# Fitting a nanobody to an NTF2 family protein

The target is a nuclear transport factor 2 (NTF2) family protein from Actinomycetes, or possibly one domain of it.

Target sequence: MTPTEPTVRALVDAINAGDRDGFVARLAEDVTMSDDGSDHDPNEWIDREIFGSNGRMAVLSETDGGRGLVARFRNDAWGEMRTRWHFTVEDGKVRHFETGQA

Starting nanobody: QVQLVQSGGGLVQAGGSLRLSCAASVRDFSGYALGWYRQAPGKQRELVADILPNDKTFYADSGKGRFTISRDNAKNTVYLQMNRLKPEDTAVYYCHARVLFSREPEAWGQGTQVTVSS

Folding the sequences together gives this model.
Amino acid sequence: MTPTEPTVRALVDAINAGDRDGFVARLAEDVTMSDDGSDHDPNEWIDREIFGSNGRMAVLSETDGGRGLVARFRNDAWGEMRTRWHFTVEDGKVRHFETGQA
Amino acid sequence: QVQLVQSGGGLVQAGGSLRLSCAASVRDFSGYALGWYRQAPGKQRELVADILPNDKTFYADSGKGRFTISRDNAKNTVYLQMNRLKPEDTAVYYCHARVLFSREPEAWGQGTQVTVSS
Repeated sequence: MTPTEPTVRALVDAINAGDRDGFVARLAEDVTMSDDGSDHDPNEWIDREIFGSNGRMAVLSETDGGRGLVARFRNDAWGEMRTRWHFTVEDGKVRHFETGQA
Repeated sequence: QVQLVQSGGGLVQAGGSLRLSCAASVRDFSGYALGWYRQAPGKQRELVADILPNDKTFYADSGKGRFTISRDNAKNTVYLQMNRLKPEDTAVYYCHARVLFSREPEAWGQGTQVTVSS
């Protein structure tokens, strides 16, 4: 499933390509993120959970014009989980993203 | 709720070593990611090291090559071995436990002071 929102689509494509630089290019300089309500440094979190652990993502559905996703996420450390994501997009960049259990 | 109890730490001269320990009160310790964070006065808490359930480790640049995270699942304990300590390593160190995408709150230890004198 391809997200309707172009910035979110680029992020999902970067995850599935293992493309850290492509992912980071879509983030605002001062981006923030949370994981089930716990704040994390975005660069540390993506390196740990996505790019350092071979994270992959299959989008199942979308909301909010493609800024909200339900996706099957997997990585080498945790296996496969059903997840929810929301991206706050401003001027083609993500300023904040939330993720967690769906 | 996971409770984390820390030990180890204290005052050490530059170039010295310390080992921090953190014991967890949980049933499935091997299913947790464990980490160590630190916070120096006036600074934000920063990652030092993580160990994931598959035993893969991640290190912040500041301690890479000097610090080693490890875990003993039989003792429900995670460790941070700190070698060649520098005055800039002076901080309160916190152990941390989480399960990715869990609705349970992430757990933090009480903190232990590490002071490295020149």

The target's site combines helix residues such as Trp45, Arg48 and Glu49, strand residues such as Phe73, Trp78 and Met81, and loops around Asp36 and Ala77. Numbering is sequential along each chain, rather than by an antibody scheme.

Every structure and effect on binding here comes from computer prediction, not measurement. Each design makes substitutions in the nanobody and is compared with the current lead, the best design so far.

## Around the target's Trp78

Binder Leu52 in CDR2 rests on target Ala77, while Leu100 in CDR3 lies against target Trp45, Glu49, Trp78 and Met81. Is L52F+L100M harmful or helpful?

Result: Very harmful, the prediction suggests, with no reliable binding arrangement. Both replacements are hydrophobic, so shape may matter as well as greasiness.

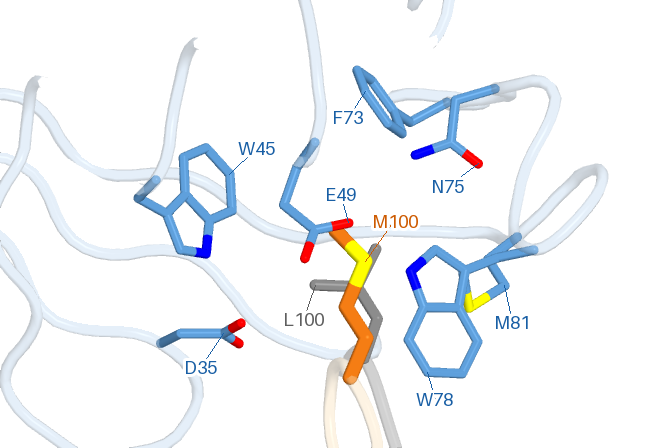
L100M near target Trp45, Glu49, Trp78 and Met81, with the old side chain gray, the new one orange and target residues blue. Here and below, any dashes link polar atoms that lie close in one sampled model; the text goes by what most predictions agree on, which may be fewer bonds.

Binder Ala33 in CDR1 touches target Trp78, Phe58 in CDR2 covers Arg48 and Gly52, and Arg103 in CDR3 contacts Gln101 and the Ala102 backbone. Would you expect A33W+F58W+R103L to destabilise the complex?

Result: Yes, severe destabilisation is predicted, and the nanobody finds no convincing position. Two tryptophans may be too bulky, although Arg103's polar group also goes.

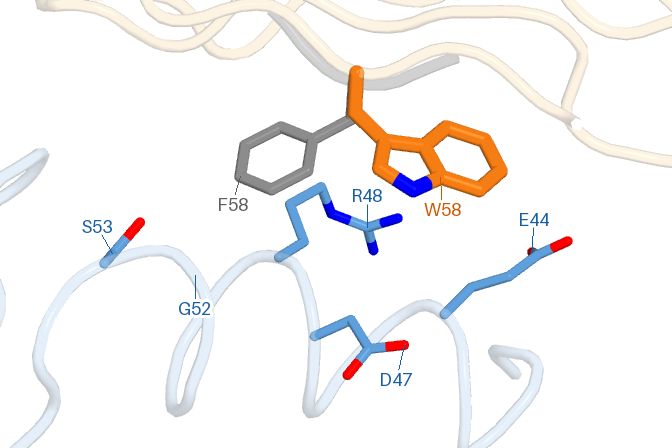
F58W, overlaid on the earlier design's pose, near target Arg48 and Gly52.

Binder Gly31 in CDR1 grazes target Trp78, which Ala33 and Leu100 also contact. How would G31L+A33T+L100Y change the interaction?

Result: It is predicted to weaken it greatly, leaving the placement uncertain. Three larger residues around one tryptophan could cause crowding.

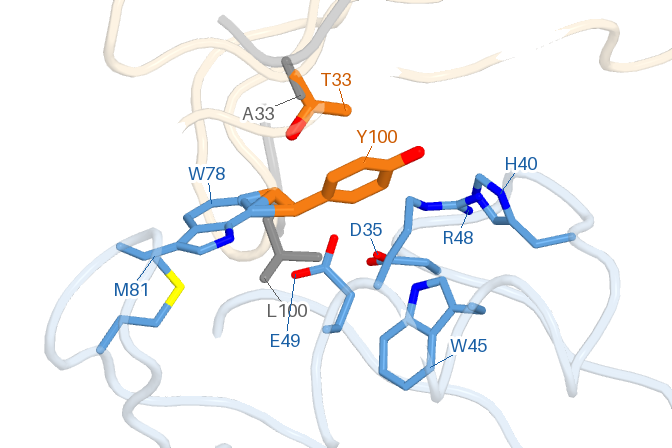
L100Y and A33T near target Trp45, Glu49 and Trp78.

Binder Asp50 in CDR2 forms a salt bridge with target Arg48, while Val99 and Leu100 in CDR3 lean on Trp78. Is D50S+V99I+L100F harmful or helpful?

Result: Apparently very harmful, as the model offers no dependable complex. The missing charge, the added bulk or both could be responsible.

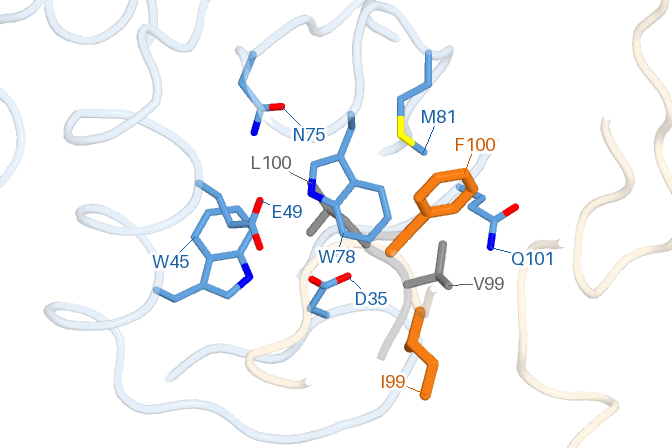
L100F and V99I near target Trp45, Trp78 and Met81.

## Along the target's Arg48 helix

Binder Phe58 lays its ring over target Arg48 and Gly52. Would you expect F58M to destabilise the complex?

Result: Yes, the modelled complex is less stable. Methionine keeps the Arg48 contact but loses Gly52, perhaps because a flexible chain covers this surface less fully than a ring.

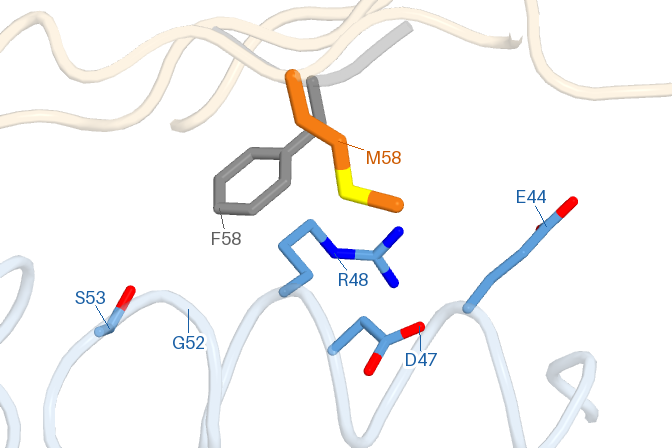
F58M near target Arg48 and Gly52.

Binder Arg98 in CDR3 pairs with target Glu49 but sits near the positive Arg48. Gly31 brushes target Trp78, and Asp55 in CDR2 has no lasting partner. How would G31S+D55S+R98Y change the interaction?

Result: It is predicted to strengthen it, and this design becomes the current lead. Tyr98 hydrogen-bonds to target Arg48 and Glu49 and packs against Arg48 and Trp78. Neither serine adds contacts, and binder Glu106 stops packing against target Ser38. Replacing charge repulsion with a neutral, polar ring plausibly helps, though the three substitutions are not separated.

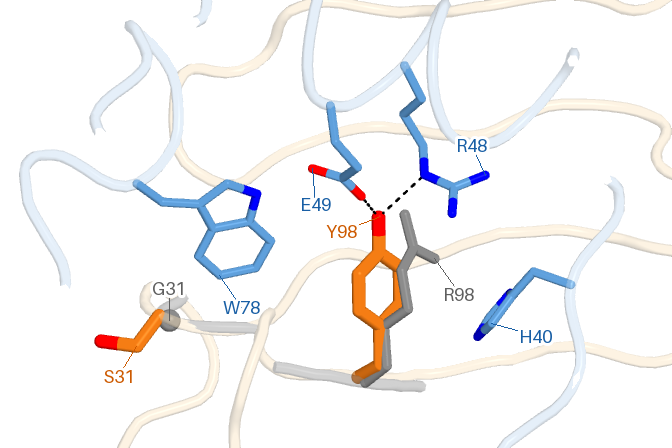
R98Y and G31S near target Arg48, Glu49 and Trp78.

In CDR2, binder Ser55 has no stable contact, Lys56 hydrogen-bonds to the target's Gly52 backbone, and Phe58 covers Arg48 and Gly52. Is S55G+K56A+F58Y harmful or helpful?

Result: Very harmful, by prediction. Tyr58 keeps the packing and adds hydrogen bonds to target Gly52 and Ser53, but Ala56 loses touch, and binder Phe101 loses its backbone hydrogen bond to target Gln101. Extra hydrogen bonds need not improve a design, and these contacts do not explain so large a drop.

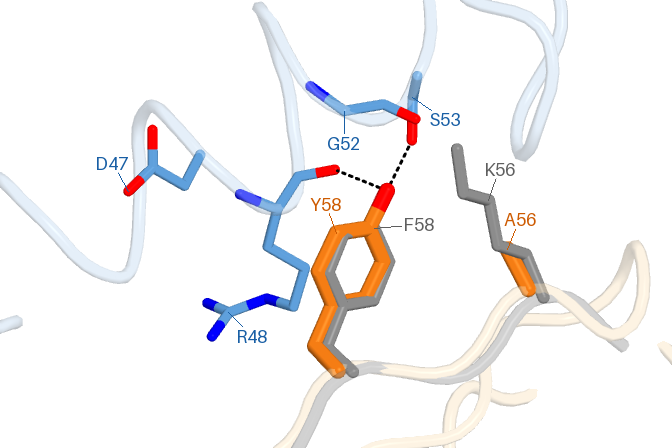
F58Y and K56A near target Arg48, Gly52 and Ser53.

## CDR3 and its neighbours

In CDR3, binder Ser102 only skims target Asp36, and Pro105 makes no steady contact. Would you expect S102N+P105G to destabilise the complex?

Result: No, the complex is predicted to be stabilised, and this design becomes the current lead. Asn102 lightly touches target Asp36 and Gln101, while Gly105 stays clear. Binder Phe101 and Arg103 gain backbone hydrogen bonds to target Asp35 and Asp36 respectively, and Tyr98 gains packing on Glu49. Phe101 gives up packing on Asp35 and Gln101, and Arg103 on Gln101. The loop seems to resettle, perhaps because glycine frees its backbone.

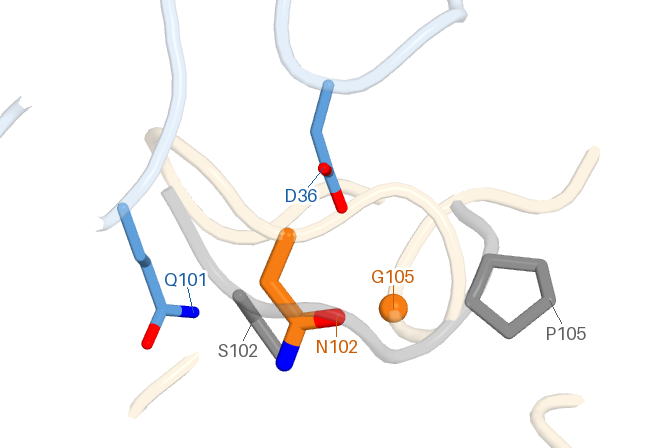
S102N and P105G near target Asp36 and Gln101.

Binder Phe58 covers target Arg48 and Gly52, Val99 touches Trp78, and Leu100 meets Trp45, Glu49 and Trp78. How would F58Y+V99Q+L100P change the interaction?

Result: It is expected to weaken it sharply, and no trustworthy arrangement emerges. Proline may distort CDR3, and glutamine brings polarity to a hydrophobic contact.

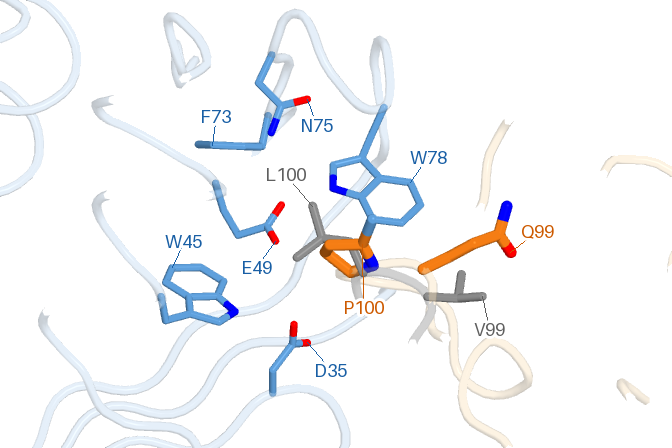
L100P and V99Q near target Trp45, Glu49 and Trp78.

Binder Ala33 touches target Trp78, Leu52 lies against Arg48 and Ala77, and Arg103 contacts Asp36 and Gly37. Is A33Y+L52E+R103K harmful or helpful?

Result: Very harmful in the model, which cannot place the nanobody with confidence. Tyrosine may crowd Trp78, or glutamate may be costly to bury.

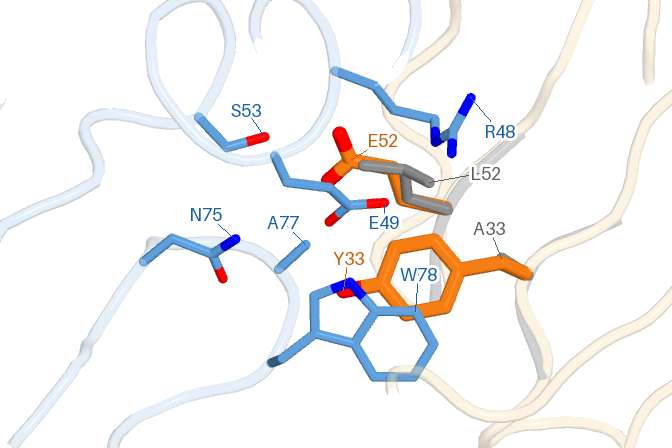
L52E and A33Y, overlaid on the earlier design's pose, near target Arg48, Ala77 and Trp78.

Binder Asp50 both packs against target Arg48 and pairs with its charge. Would you expect D50G to destabilise the complex?

Result: Yes, the predicted loss of stability is large. Gly50 holds no target contact, and binder Phe101's backbone hydrogen bond to target Gln101 disappears. This lone substitution suggests that the salt bridge is an anchor.

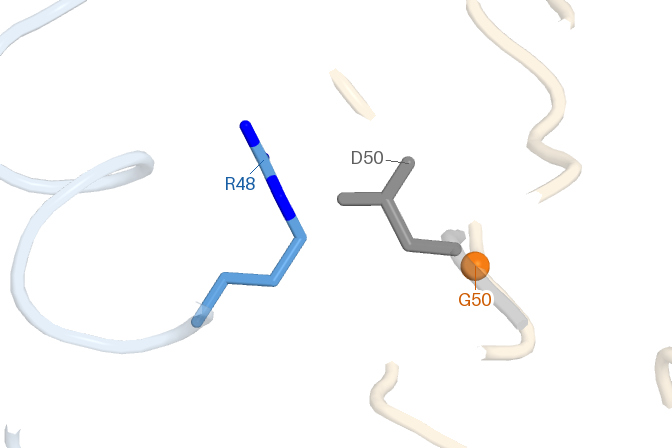
D50G beside target Arg48.

Binder Phe58 still covers target Arg48 and Gly52. How would F58M change the interaction in the current lead?

Result: It likely wouldn't change it, according to the prediction, and the lead stays. Met58 touches target Asp47 and Arg48, and binder framework residue Tyr37 gains a hydrogen bond to target Glu44. These may offset the lost Gly52, Tyr98–Glu49 packing and Phe101–Gln101 hydrogen bond. The same substitution hurt earlier, so context seems to matter.

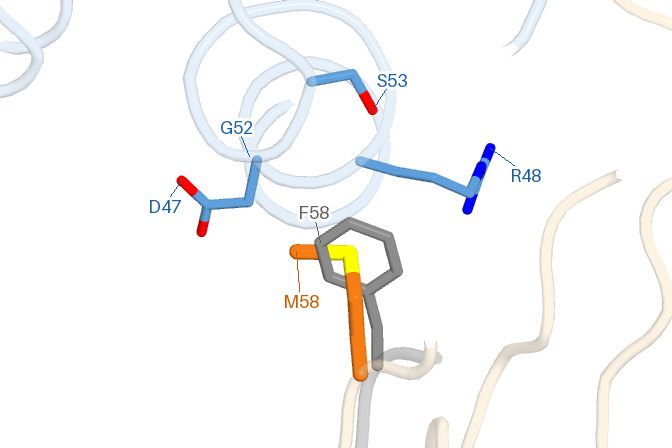
F58M near target Asp47, Arg48 and Gly52.

Binder Glu106 in CDR3 hydrogen-bonds to target Ser38. Is E106W harmful or helpful?

Result: Harmful, the model suggests. Trp106 rests on target His40, but the Ser38 bond goes, as does binder Tyr98's packing on target Glu49. This polar edge may suit a hydrogen-bond acceptor better than a large ring.

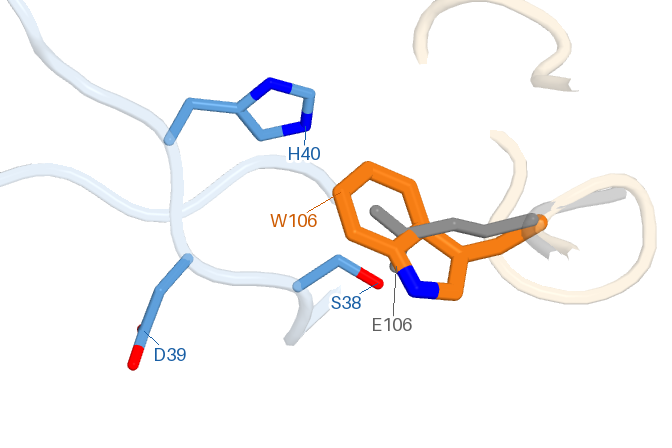
E106W near target Ser38 and His40.

Binder Ser31 grazes target Trp78, and Leu100 sits against Trp45, Glu49 and Trp78. Would you expect S31G+L100N to destabilise the complex?

Result: Yes, drastically in the prediction, with no credible binding position. Earlier leads accommodate Gly31, so suspicion falls on polar asparagine between the target's tryptophans.

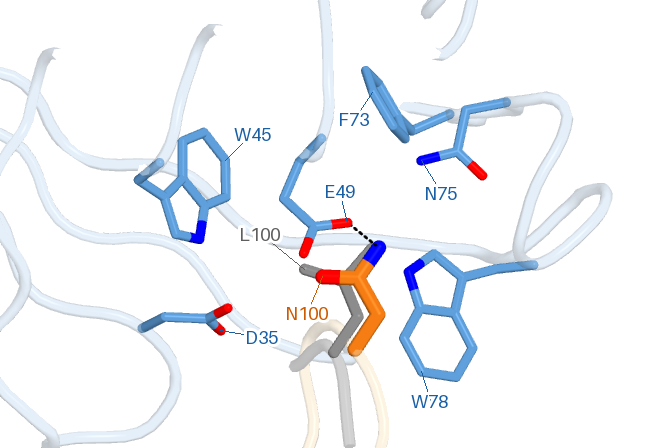
L100N near target Trp45, Glu49 and Trp78.

## The contacts at Gly52 and Trp78 of the target

Binder Lys56 donates a hydrogen bond to the target's Gly52 backbone. How would K56S change the interaction?

Result: Little change is predicted, and the lead stays. Ser56 makes no lasting contact, and binder Tyr98 loses its packing on target Glu49. The lysine's bond seems dispensable, perhaps because water can replace it.

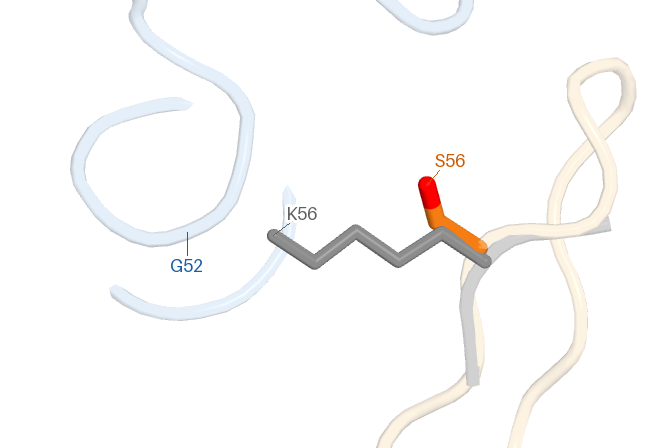
K56S beside target Gly52.

Alongside that Lys56 bond, binder Tyr98 contacts target Arg48, Glu49 and Trp78. Is K56N+Y98R harmful or helpful?

Result: Harmful, apparently, in the modelled complex. Asn56 only brushes target Gly52. Arg98 regains the Glu49 salt bridge but again faces Arg48's like charge, and binder Leu52 slips off Arg48. Since K56S is tolerated, losing the tyrosine is the likelier cause.

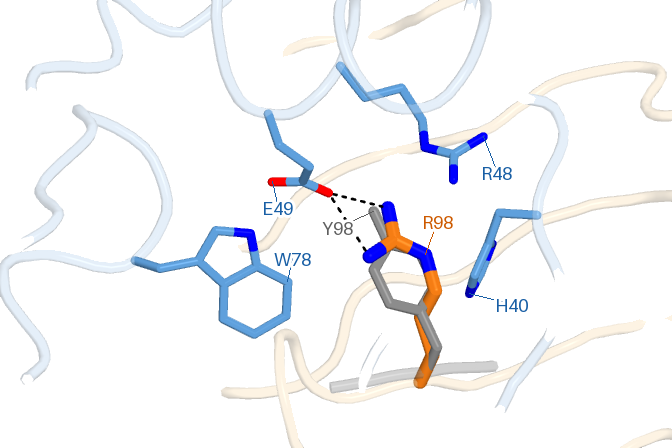
Y98R near target Arg48, Glu49 and Trp78.

Binder Ala33 presses its methyl group against target Trp78. Would you expect A33G to destabilise the complex?

Result: No, greater stability is predicted, and this design becomes the current lead. Gly33 only just reaches Trp78, while binder Phe101 gains packing on target Trp85 and Gln101. Removing the methyl may let the nanobody seat more closely, consistent with the poor showing of designs that enlarge this position.

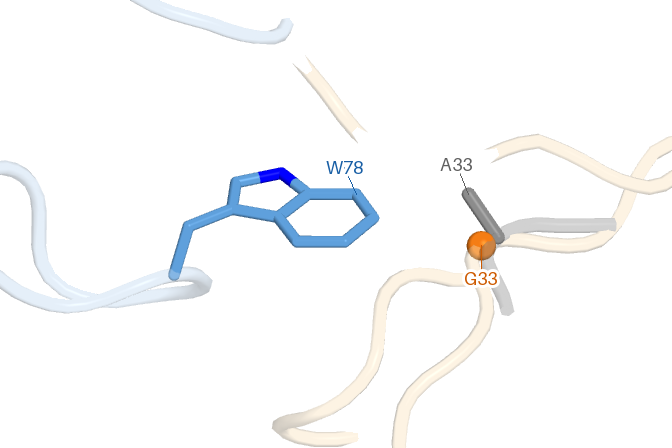
A33G beside target Trp78.

Binder Lys56 bonds to target Gly52, and Leu100 contacts Trp45, Glu49, Trp78 and Met81. How would K56R+L100V change the interaction?

Result: It would weaken it greatly, the model predicts. Arg56 keeps the bond and adds packing on Gly52, but Val100 no longer reaches Trp45. Binder Leu47 loses target Glu44, and Tyr98 loses its Arg48 packing and Glu49 hydrogen bond. Valine may be too short, though it is not tested alone.

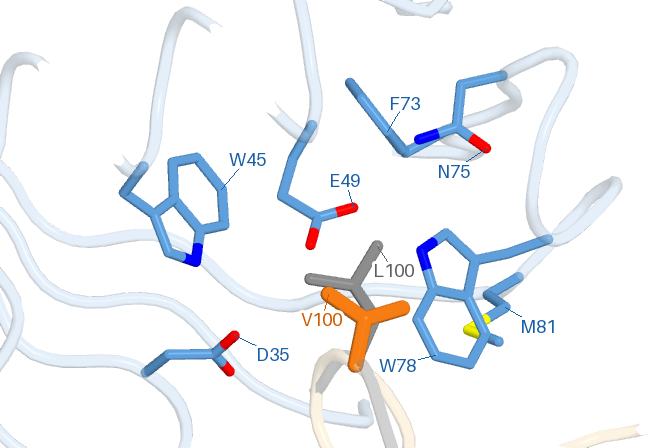
L100V near target Trp45, Glu49, Trp78 and Met81.

## The whole interface

The best design carries G31S+A33G+D55S+R98Y+S102N+P105G. It is predicted to bind far better than the starting nanobody, with a confidently modelled interface.

Final sequence: QVQLVQSGGGLVQAGGSLRLSCAASVRDFSSYGLGWYRQAPGKQRELVADILPNSKTFYADSGKGRFTISRDNAKNTVYLQMNRLKPEDTAVYYCHAYVLFNREGEAWGQGTQVTVSS

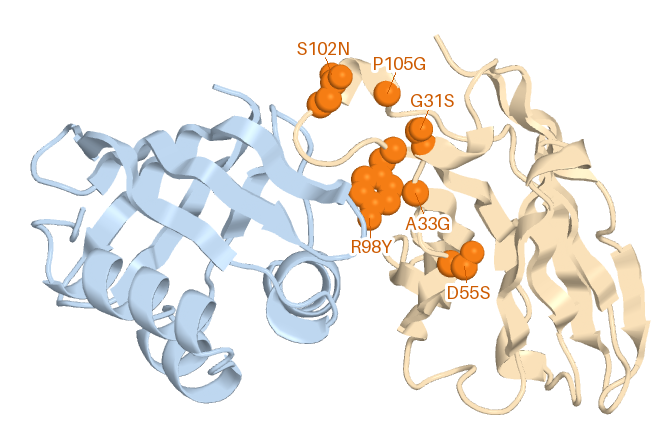
The final complex, with the target pale blue, the binder pale orange and side chains that differ from the start as orange spheres.

The predictions favor a hydrophobic centre in CDR3. Binder Leu100 fits among target Trp45, Trp78 and Met81, and every design replacing it fares far worse, always with other substitutions present. Phe101, never varied, lies against target Trp45, Phe73, Met81 and Trp85.

At target Arg48, they favor the negative charge of Asp50 and a neutral Tyr98 that also bonds to Glu49. Beside target Trp78, binder position 33 does best as glycine. Along the target's Asp35–Ser38 stretch, they favor backbone hydrogen bonds from CDR3, seen with Asn102 and Gly105 together, and a polar Glu106. Binder position 56 accepts serine, while methionine at 58 depends on context.

The changes to avoid are added bulk around target Trp78, a positive charge at binder position 98, loss of the Asp50 salt bridge, and a large ring in place of Glu106.